The binder covers a surface of bacterial acetone carboxylase subunit gamma where strands meet loops, mixing aromatic and aliphatic side chains with acidic ones. It is a nanobody, numbered sequentially rather than by an antibody scheme. All structures and changes in binding described here are predictions, not measurements.

Target: MNNQQMEEYKLLVEGQLPWPQTKNLMSSYKDRDRFFKILEIYQDKVEWDEKILLPIGEHLFIVQKGNQRIVKCTCGHEFGDYRKNWKFQAVLRLRNTVEDLESIYPHSDVCDPSWMEIREFICPGCGTLLEIEACSPGFPITFDFCPDLEGFYSEWLNHPL

Starting binder: EVQLQASGGGLVQAGGSLRLSCAASGSVSKVNHWAWYRQSPGKERELVAKSLGERTEYADSVKGRFTISNDAAKNTVDLQMNSLKPEDTAVYYCNALVVFNAGGQLDPGFVWGQGTQVTVSS

Co-folded model of the target and the binder:
């Protein structure tokens, strides 16, 4: 709405907004304009032209590309249709040995590879670490976020795609 | 910054029960890994129970008496302690795996809560 509010959204997007202000912004569903203002801030930060429809991570977005809606990194790397798990198009780095797990947790009480492995999903285009998951060894790669994009826009934003 | 706050300790007679609770203040990673540890005077800190999503494991000394549970929506983990024995006397610590976002870079790490004293009298 105003310049102070836009400055707060910029700090939020950059990860620099102090927690009290962040909590205040994230707990309010009354300002539908907040969503679109955040999209504008993200759009200004990227160098590519595809319109951002929804952020799904700090570096990942669902964008409109012609008739398709794809997952795209800030660097421009494309992961394909947003309804498919983008993680299968990422570089996977596994931490599944005692040595790997101890590098993260110096006290080693939970560094049992039979209990847990850590998976790091890396953008092939820019090398950014996009997502980390901890799971039982051999557990399927999770698909954490597949939004009802049409429903979100039509029902919550009152702005049908 | 993520902080863990543990509560629910106290003095209880042998055979009694306590429920410990640990809540995260701030944004906690969607990685759903929690643990409870304890430390008695003169001993090393030992794992009591751990959870990863719905999977749980317990130290042999507490199996059947203690139950770990988590609530991802509330960012909490609890430890229900039944049939308490004097040897369960310790400071209890909660622990969580958190993914920090420092300047756009993700970094996994473990965060510890402040301890809560449990004293079981005979």
């Amino acid at each position: 709405m105003n310049n102070q509010q836009m400055e707060e959204y910029k700090l939020l997007v950059e990860g620099q907004l102090p927690w009290p202000q962040t909590k205040n912004l994230m707990s309010s569903y009354k300002d539908r304009d907040r969503f679109f203002k955040i999209l504008e801030i993200y759009q200004d930060k990227v160098e590519w032209d595809e319109k951002i429809l929804l952020p799904i991570g700090e570096h990942l977005f669902i964008v409109q590309k012609g008739n398709q809606r794809i997952v795209k990194c800030t660097c421009g790397h494309e992961f394909g249709d947003y309804r498919k798990n983008w993680k299968f198009q990422a570089v996977l780095r596994l931490r599944n040995t005692v040595e790997d797990l101890e590098s993260i947790y110096p006290h080693s009480d939970v560094c049992d590879p039979s209990w847990m492995e850590i998976r790091e999903f890396i953008c092939p285009g820019c090398g950014t670490l996009l997502e980390i998951e901890a799971c039982s060894p051999g557990f399927p790669i999770t698909f954490d976020f597949c939004p009802d994009l049409e429903g979100f826009y039509s029902e919550w934003l009152n702005h049908p795609l | 910054e993520v902080q863990l706050q543990a509560s629910g300790g106290g003095l209880v007679q042998a055979g009694g029960s306590l429920r410990l609770s640990c809540a995260a203040s701030g944004s906690v990673s969607k990685v759903n890994h929690w643990a409870w540890y304890r430390q008695s005077p003169g001993k090393e800190r030992e794992l009591v129970a751990k959870s990863l999503g719905e999977r749980t494991e317990y130290a042999d000394s507490v199996k059947g008496r203690f139950t770990i549970s988590n609530d991802a929506a509330k960012n909490t983990v609890d430890l229900q302690m039944n049939s308490l024995k004097p040897e369960d006397t310790a400071v209890y610590y909660c622990n969580a795996l958190v993914v920090f976002n420092a300047g756009g870079q993700l970094d996994p790490g473990f965060v510890w809560g402040q301890g809560t004293q449990v004293t079981v009298s005979s």

Each design edits the incumbent, the best binder so far.

## Design 1: S29R

Q: Does binding survive S29R intact?

A: Yes, and it is predicted to improve. In CDR1, S29 has no steady partner, whereas arginine forms a salt bridge with target E131. That charge pair probably outweighs the lost contact between binder V31 and target A134. S29R is carried forward.

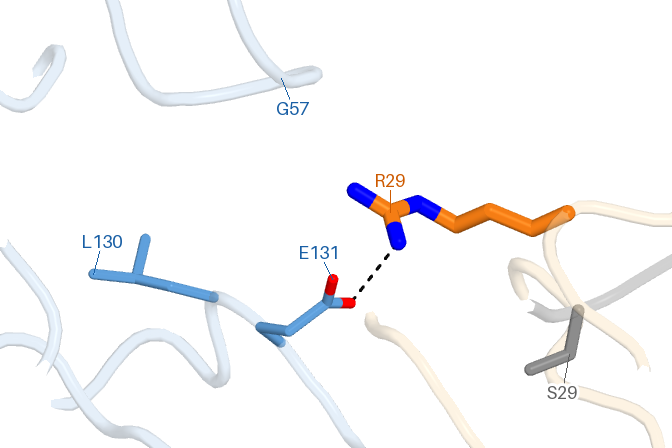
S29R near target G57, L130 and E131, with the old binder laid onto the new pose, the old side chain grey, the new orange and the target blue. The close-ups each come from a single predicted structure, whose polar contacts are dashed; the text counts only contacts that most of the models share.

## Design 2: F110D

Q: Does F110D reduce the binder's affinity for the target?

A: Yes, predicted affinity falls sharply. F110 in CDR3 rests against target Y105 and V110; with aspartate, no reliable pose emerges. Replacing that hydrophobic packing with a charge seems costly in this incumbent, which stays.

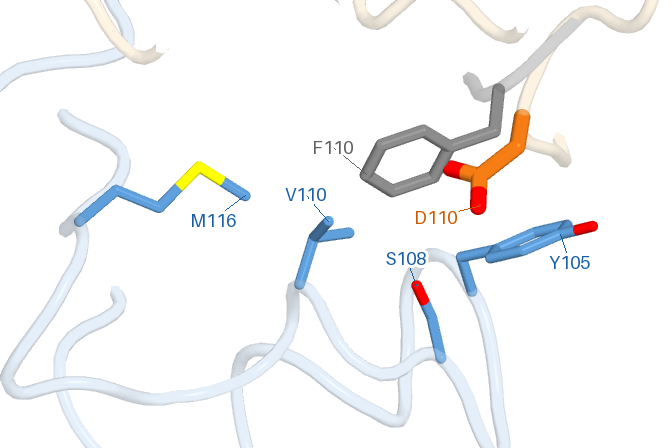
F110D laid onto the earlier pose, beside target Y105, S108 and V110.

## Design 3: L52F

Q: Is complex formation favoured or disfavoured by L52F?

A: Strongly disfavoured, by prediction. L52 in CDR2 nestles among target W115, M116, A134 and C135. The variant cannot be placed with confidence, perhaps because a rigid ring is too bulky here. The edit is dropped.

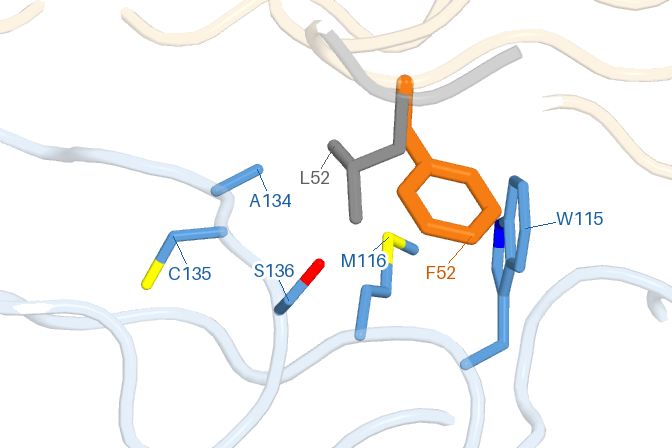
L52F laid onto the earlier pose, among target W115, M116, A134 and C135.

## Design 4: K30R and H33F

Q: Does binding survive K30R and H33F intact?

A: No, it is predicted to weaken greatly, leaving the pose uncertain. In the incumbent's CDR1, K30 pairs with target E131 and D144, while H33 touches target V110, W115 and M116 and hydrogen-bonds to W115. Arginine keeps the charge but phenylalanine cannot keep that bond, making H33F the likelier, though unproven, cause. Neither is kept.

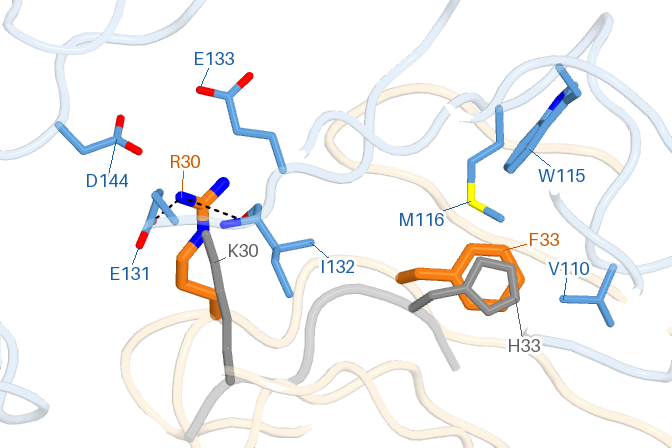
H33F and K30R with target V110, W115, M116, E131 and D144.

## Design 5: K50I and P108F

Q: Do K50I and P108F reduce affinity?

A: No, computed affinity seems steady. Binder position 50 in CDR2 still touches target W115. In CDR3, F108 keeps proline's partners, target I104 and I132, and adds R95, I118, E120 and L129. However, the pose shifts and binder H33 loses target V110 and W115, so gains and losses may cancel. The incumbent stays.

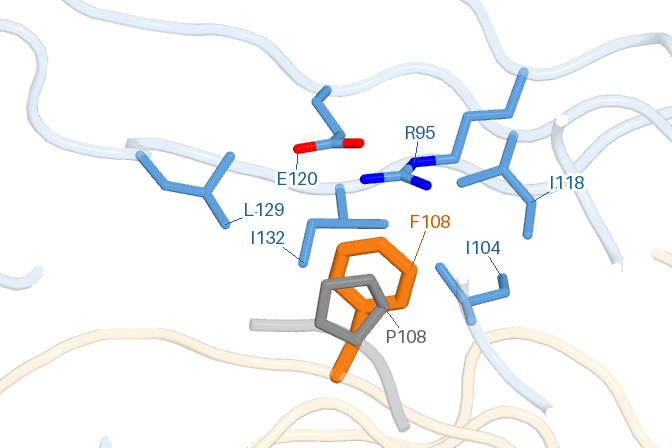
P108F among target R95, I104, I118, E120, L129 and I132.

## Design 6: S51M and N101R

Q: Is complex formation favoured or disfavoured by S51M with N101R?

A: Disfavoured, in the model. Binder position 51 in CDR2 only grazes target W115, before and after. In CDR3, N101R turns a hydrogen bond with target E58 into a salt bridge with added packing. These contacts do not explain the decline. Both edits are dropped.

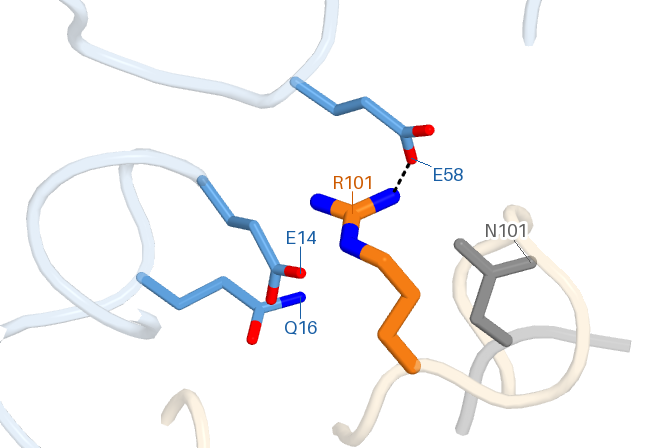
N101R near target E14, Q16 and E58.

## Design 7: E57D and N101R

Q: Does binding survive E57D and N101R intact?

A: No, predicted binding weakens. The shorter acid in CDR2 still lies against target W115, and binder R101 again pairs with target E58. Two declines sharing N101R suggest that arginine is too large here, though it is not tested alone. The incumbent stands.

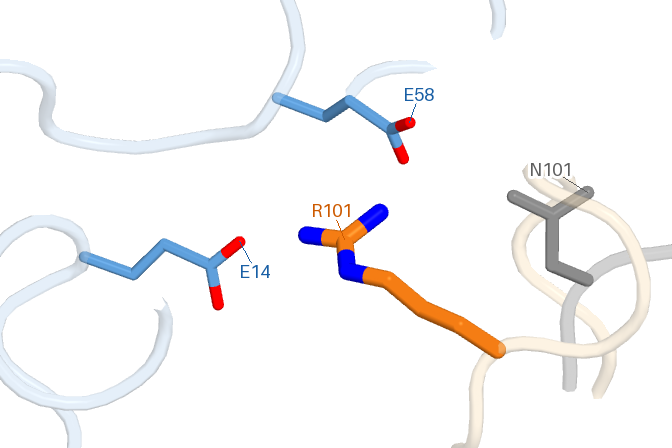
N101R beside target E14 and E58.

## Design 8: L52I

Q: Does L52I reduce affinity?

A: Yes, modelled affinity drops steeply. Leucine fits against target W115, M116, A134 and C135, yet its isomer yields no dependable pose. Shape is the likely issue, since isoleucine branches closer to the backbone. Leucine stays.

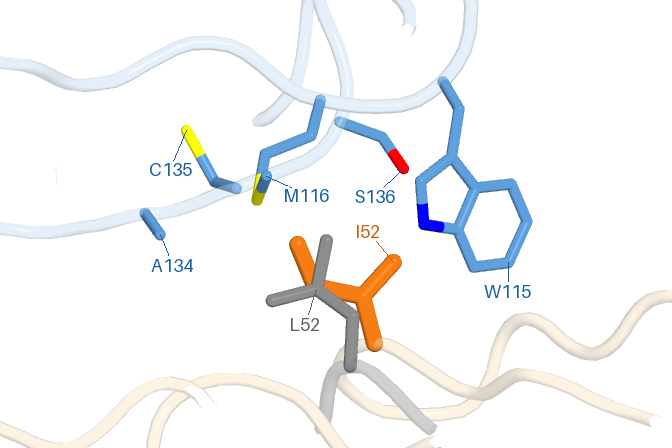
L52I among target W115, M116, A134 and C135.

## Design 9: L52M and N101S

Q: Is complex formation favoured or disfavoured by L52M with N101S?

A: Favoured, by prediction. Binder M52 keeps leucine's partners, and S101 keeps the hydrogen bond to target E58. Elsewhere, binder N32 gains target E133 and binder L106 gains target E58. Binder P108 trades target I132 for Y105, while binder F110 leaves target Y105 and V110. Flexible methionine and compact serine may let the loops settle better, but neither can be credited alone. Both join the incumbent.

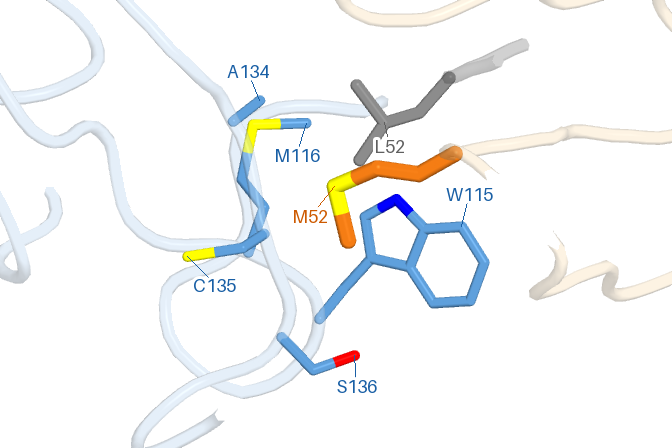
L52M among target W115, M116, A134 and C135.

## Design 10: G53N and P108A

Q: Does binding survive G53N and P108A intact?

A: No, it is expected to weaken. G53 in CDR2 has no steady contact; asparagine reaches target C135 and F139 and hydrogen-bonds to the backbone of S136. P108A exchanges target I104 and Y105 for I132, and binder L106 loses target E58 and L130. This pair alone cannot show which edit is responsible, and neither is kept.

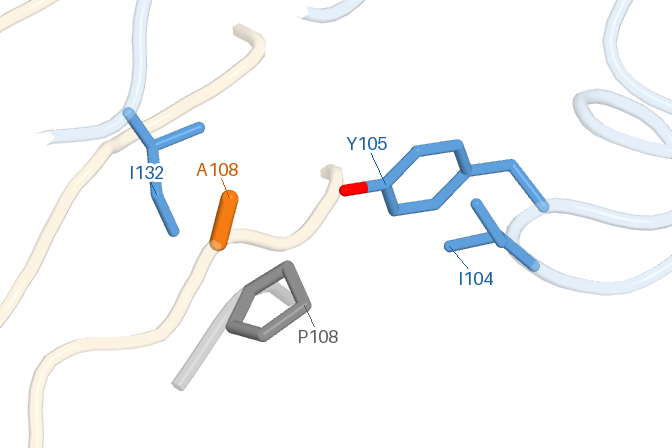
P108A with target I104, Y105 and I132.

## Design 11: G53N

Q: Does G53N alone reduce affinity?

A: Yes, predicted affinity decreases greatly. Asparagine makes the same new contacts, and binder K30 and F110 regain earlier partners. But binder R29, N32 and H33 lose contacts with target E58, E133 and M116, respectively. A side chain here may unsettle neighbouring CDR1, and G53N probably accounts for the previous decline too. Glycine stays.

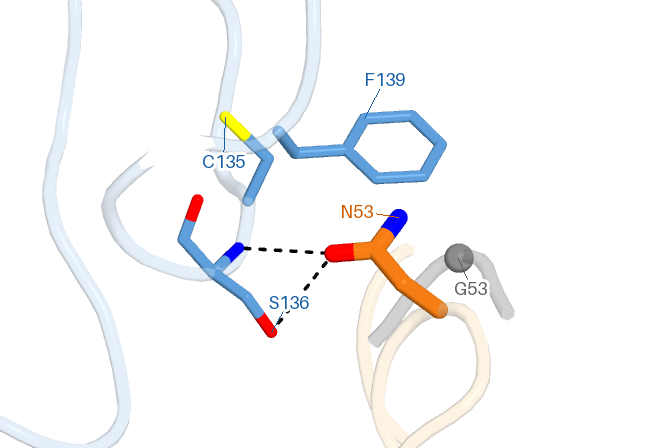
G53N beside target C135, S136 and F139.

## Design 12: G104F

Q: Is complex formation favoured or disfavoured by G104F?

A: Heavily disfavoured in the model, with no trustworthy pose. G104 in CDR3 hydrogen-bonds through its backbone to target H59. A large ring may crowd this approach or prevent a bend that glycine allows. The incumbent is unchanged.

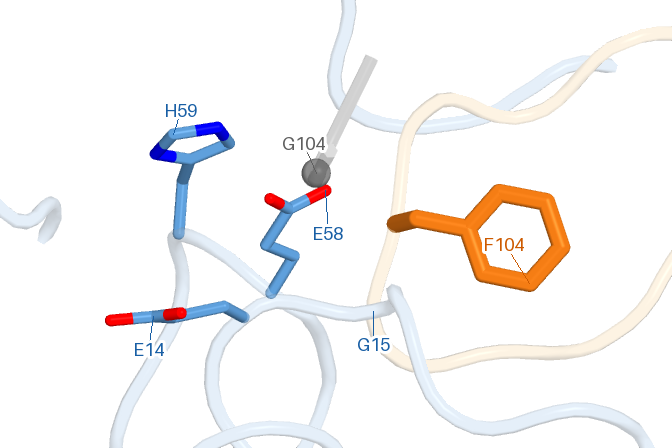
G104F near target E14, G15, E58 and H59.

## Design 13: P108A and F110D

Q: Does binding survive P108A and F110D intact?

A: Yes, and predicted binding improves. Binder A108 again moves from target I104 and Y105 to I132. Binder F110 by now touches only target S108, whereas aspartate meets target Y105, P106 and H107, hydrogen-bonding to H107. Binder H33 gains a hydrogen bond to target Y105, and binder N32 one to the backbone of target I132.

Unlike in design 2, the phenylalanine has little packing left to lose, and removing proline may free room around target Y105. Either difference could explain the reversal. Both edits are carried forward.

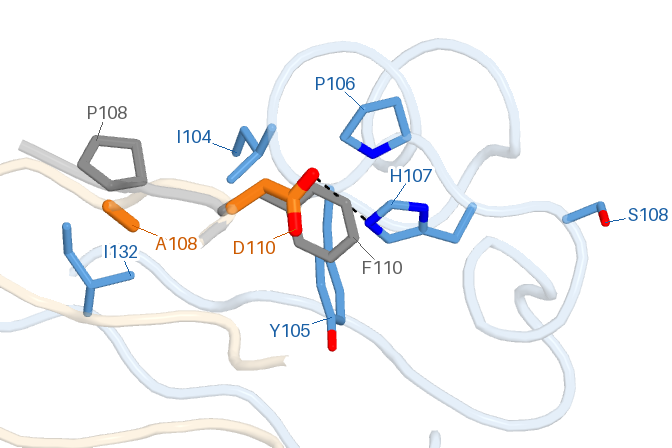
F110D and P108A with target I104, Y105, P106, H107 and I132.

## Design 14: N95F and D110M

Q: Do N95F and D110M reduce affinity?

A: Yes, computed affinity falls a long way. In CDR3, N95F gives up a hydrogen bond and packing with target Y105 to touch target V110. D110M retains target Y105 and P106 but loses H107. The new bonds from binder N32 and H33 also vanish. Nonpolar side chains apparently cannot sustain this polar network, though each edit's share is unknown. Both are discarded.

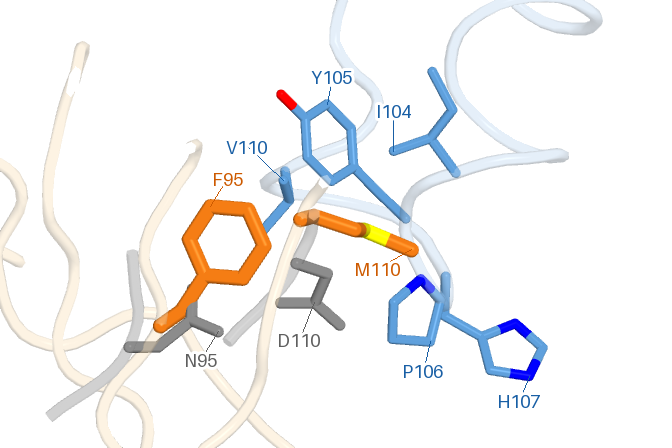
D110M and N95F near target Y105, P106, H107 and V110.

## Design 15: R29P and T56V

Q: Is complex formation favoured or disfavoured by R29P with T56V?

A: Strongly disfavoured, by prediction, and the pose changes. R29P removes the CDR1 salt bridge to target E131, while T56V in CDR2 loses only a glancing touch on target W115. The lost charge and stiffer backbone make proline the likelier cause, although it is not isolated. The incumbent stays.

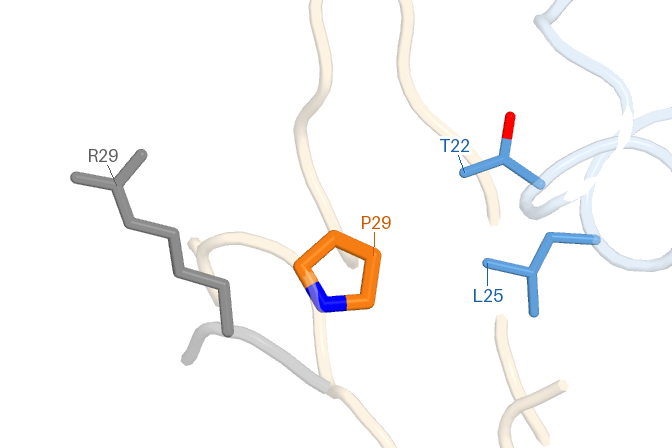
R29P near target T22 and L25, with the old binder laid onto the new pose.

## What the target wants

The best design carries S29R, L52M, N101S, P108A and F110D. Its predicted binding is far better than the starting binder's, and its interface is modelled with confidence.

Final binder: EVQLQASGGGLVQAGGSLRLSCAASGSVRKVNHWAWYRQSPGKERELVAKSMGERTEYADSVKGRFTISNDAAKNTVDLQMNSLKPEDTAVYYCNALVVFSAGGQLDAGDVWGQGTQVTVSS

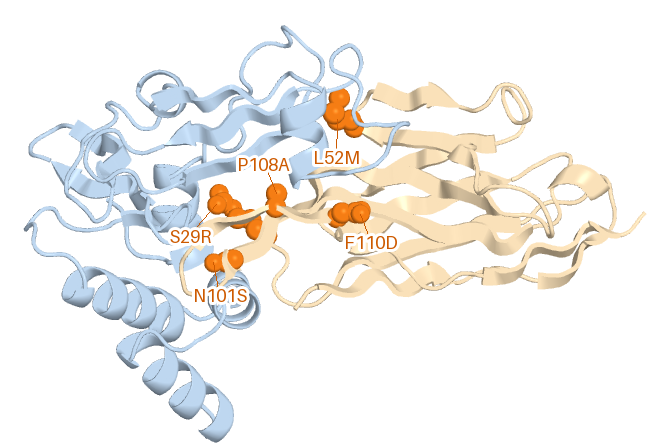
The whole final complex, with the target pale blue, the binder pale orange and side chains that differ from the start as orange spheres.

The predictions favour positive charge at binder positions 29 and 30, facing target E131, and a flexible hydrophobic side chain at binder 52, beside target W115 and M116. Binder H33, K50, R55 and E57 surround that tryptophan, while aliphatic V99, L106 and A108 cover target I132. Around target Y105 and H107, they favour hydrogen bonding from binder H33, N95 and D110, the last seen to work only alongside M52, S101 and A108. A small polar residue at binder 101 appears to suit target E58.

They argue against rings or branching near the backbone at binder 52, replacing binder G53 or G104 with larger residues, and probably arginine at 101 or proline at 29. Extra contacts alone do not ensure better predicted binding, particularly when CDR1 loses its own in exchange.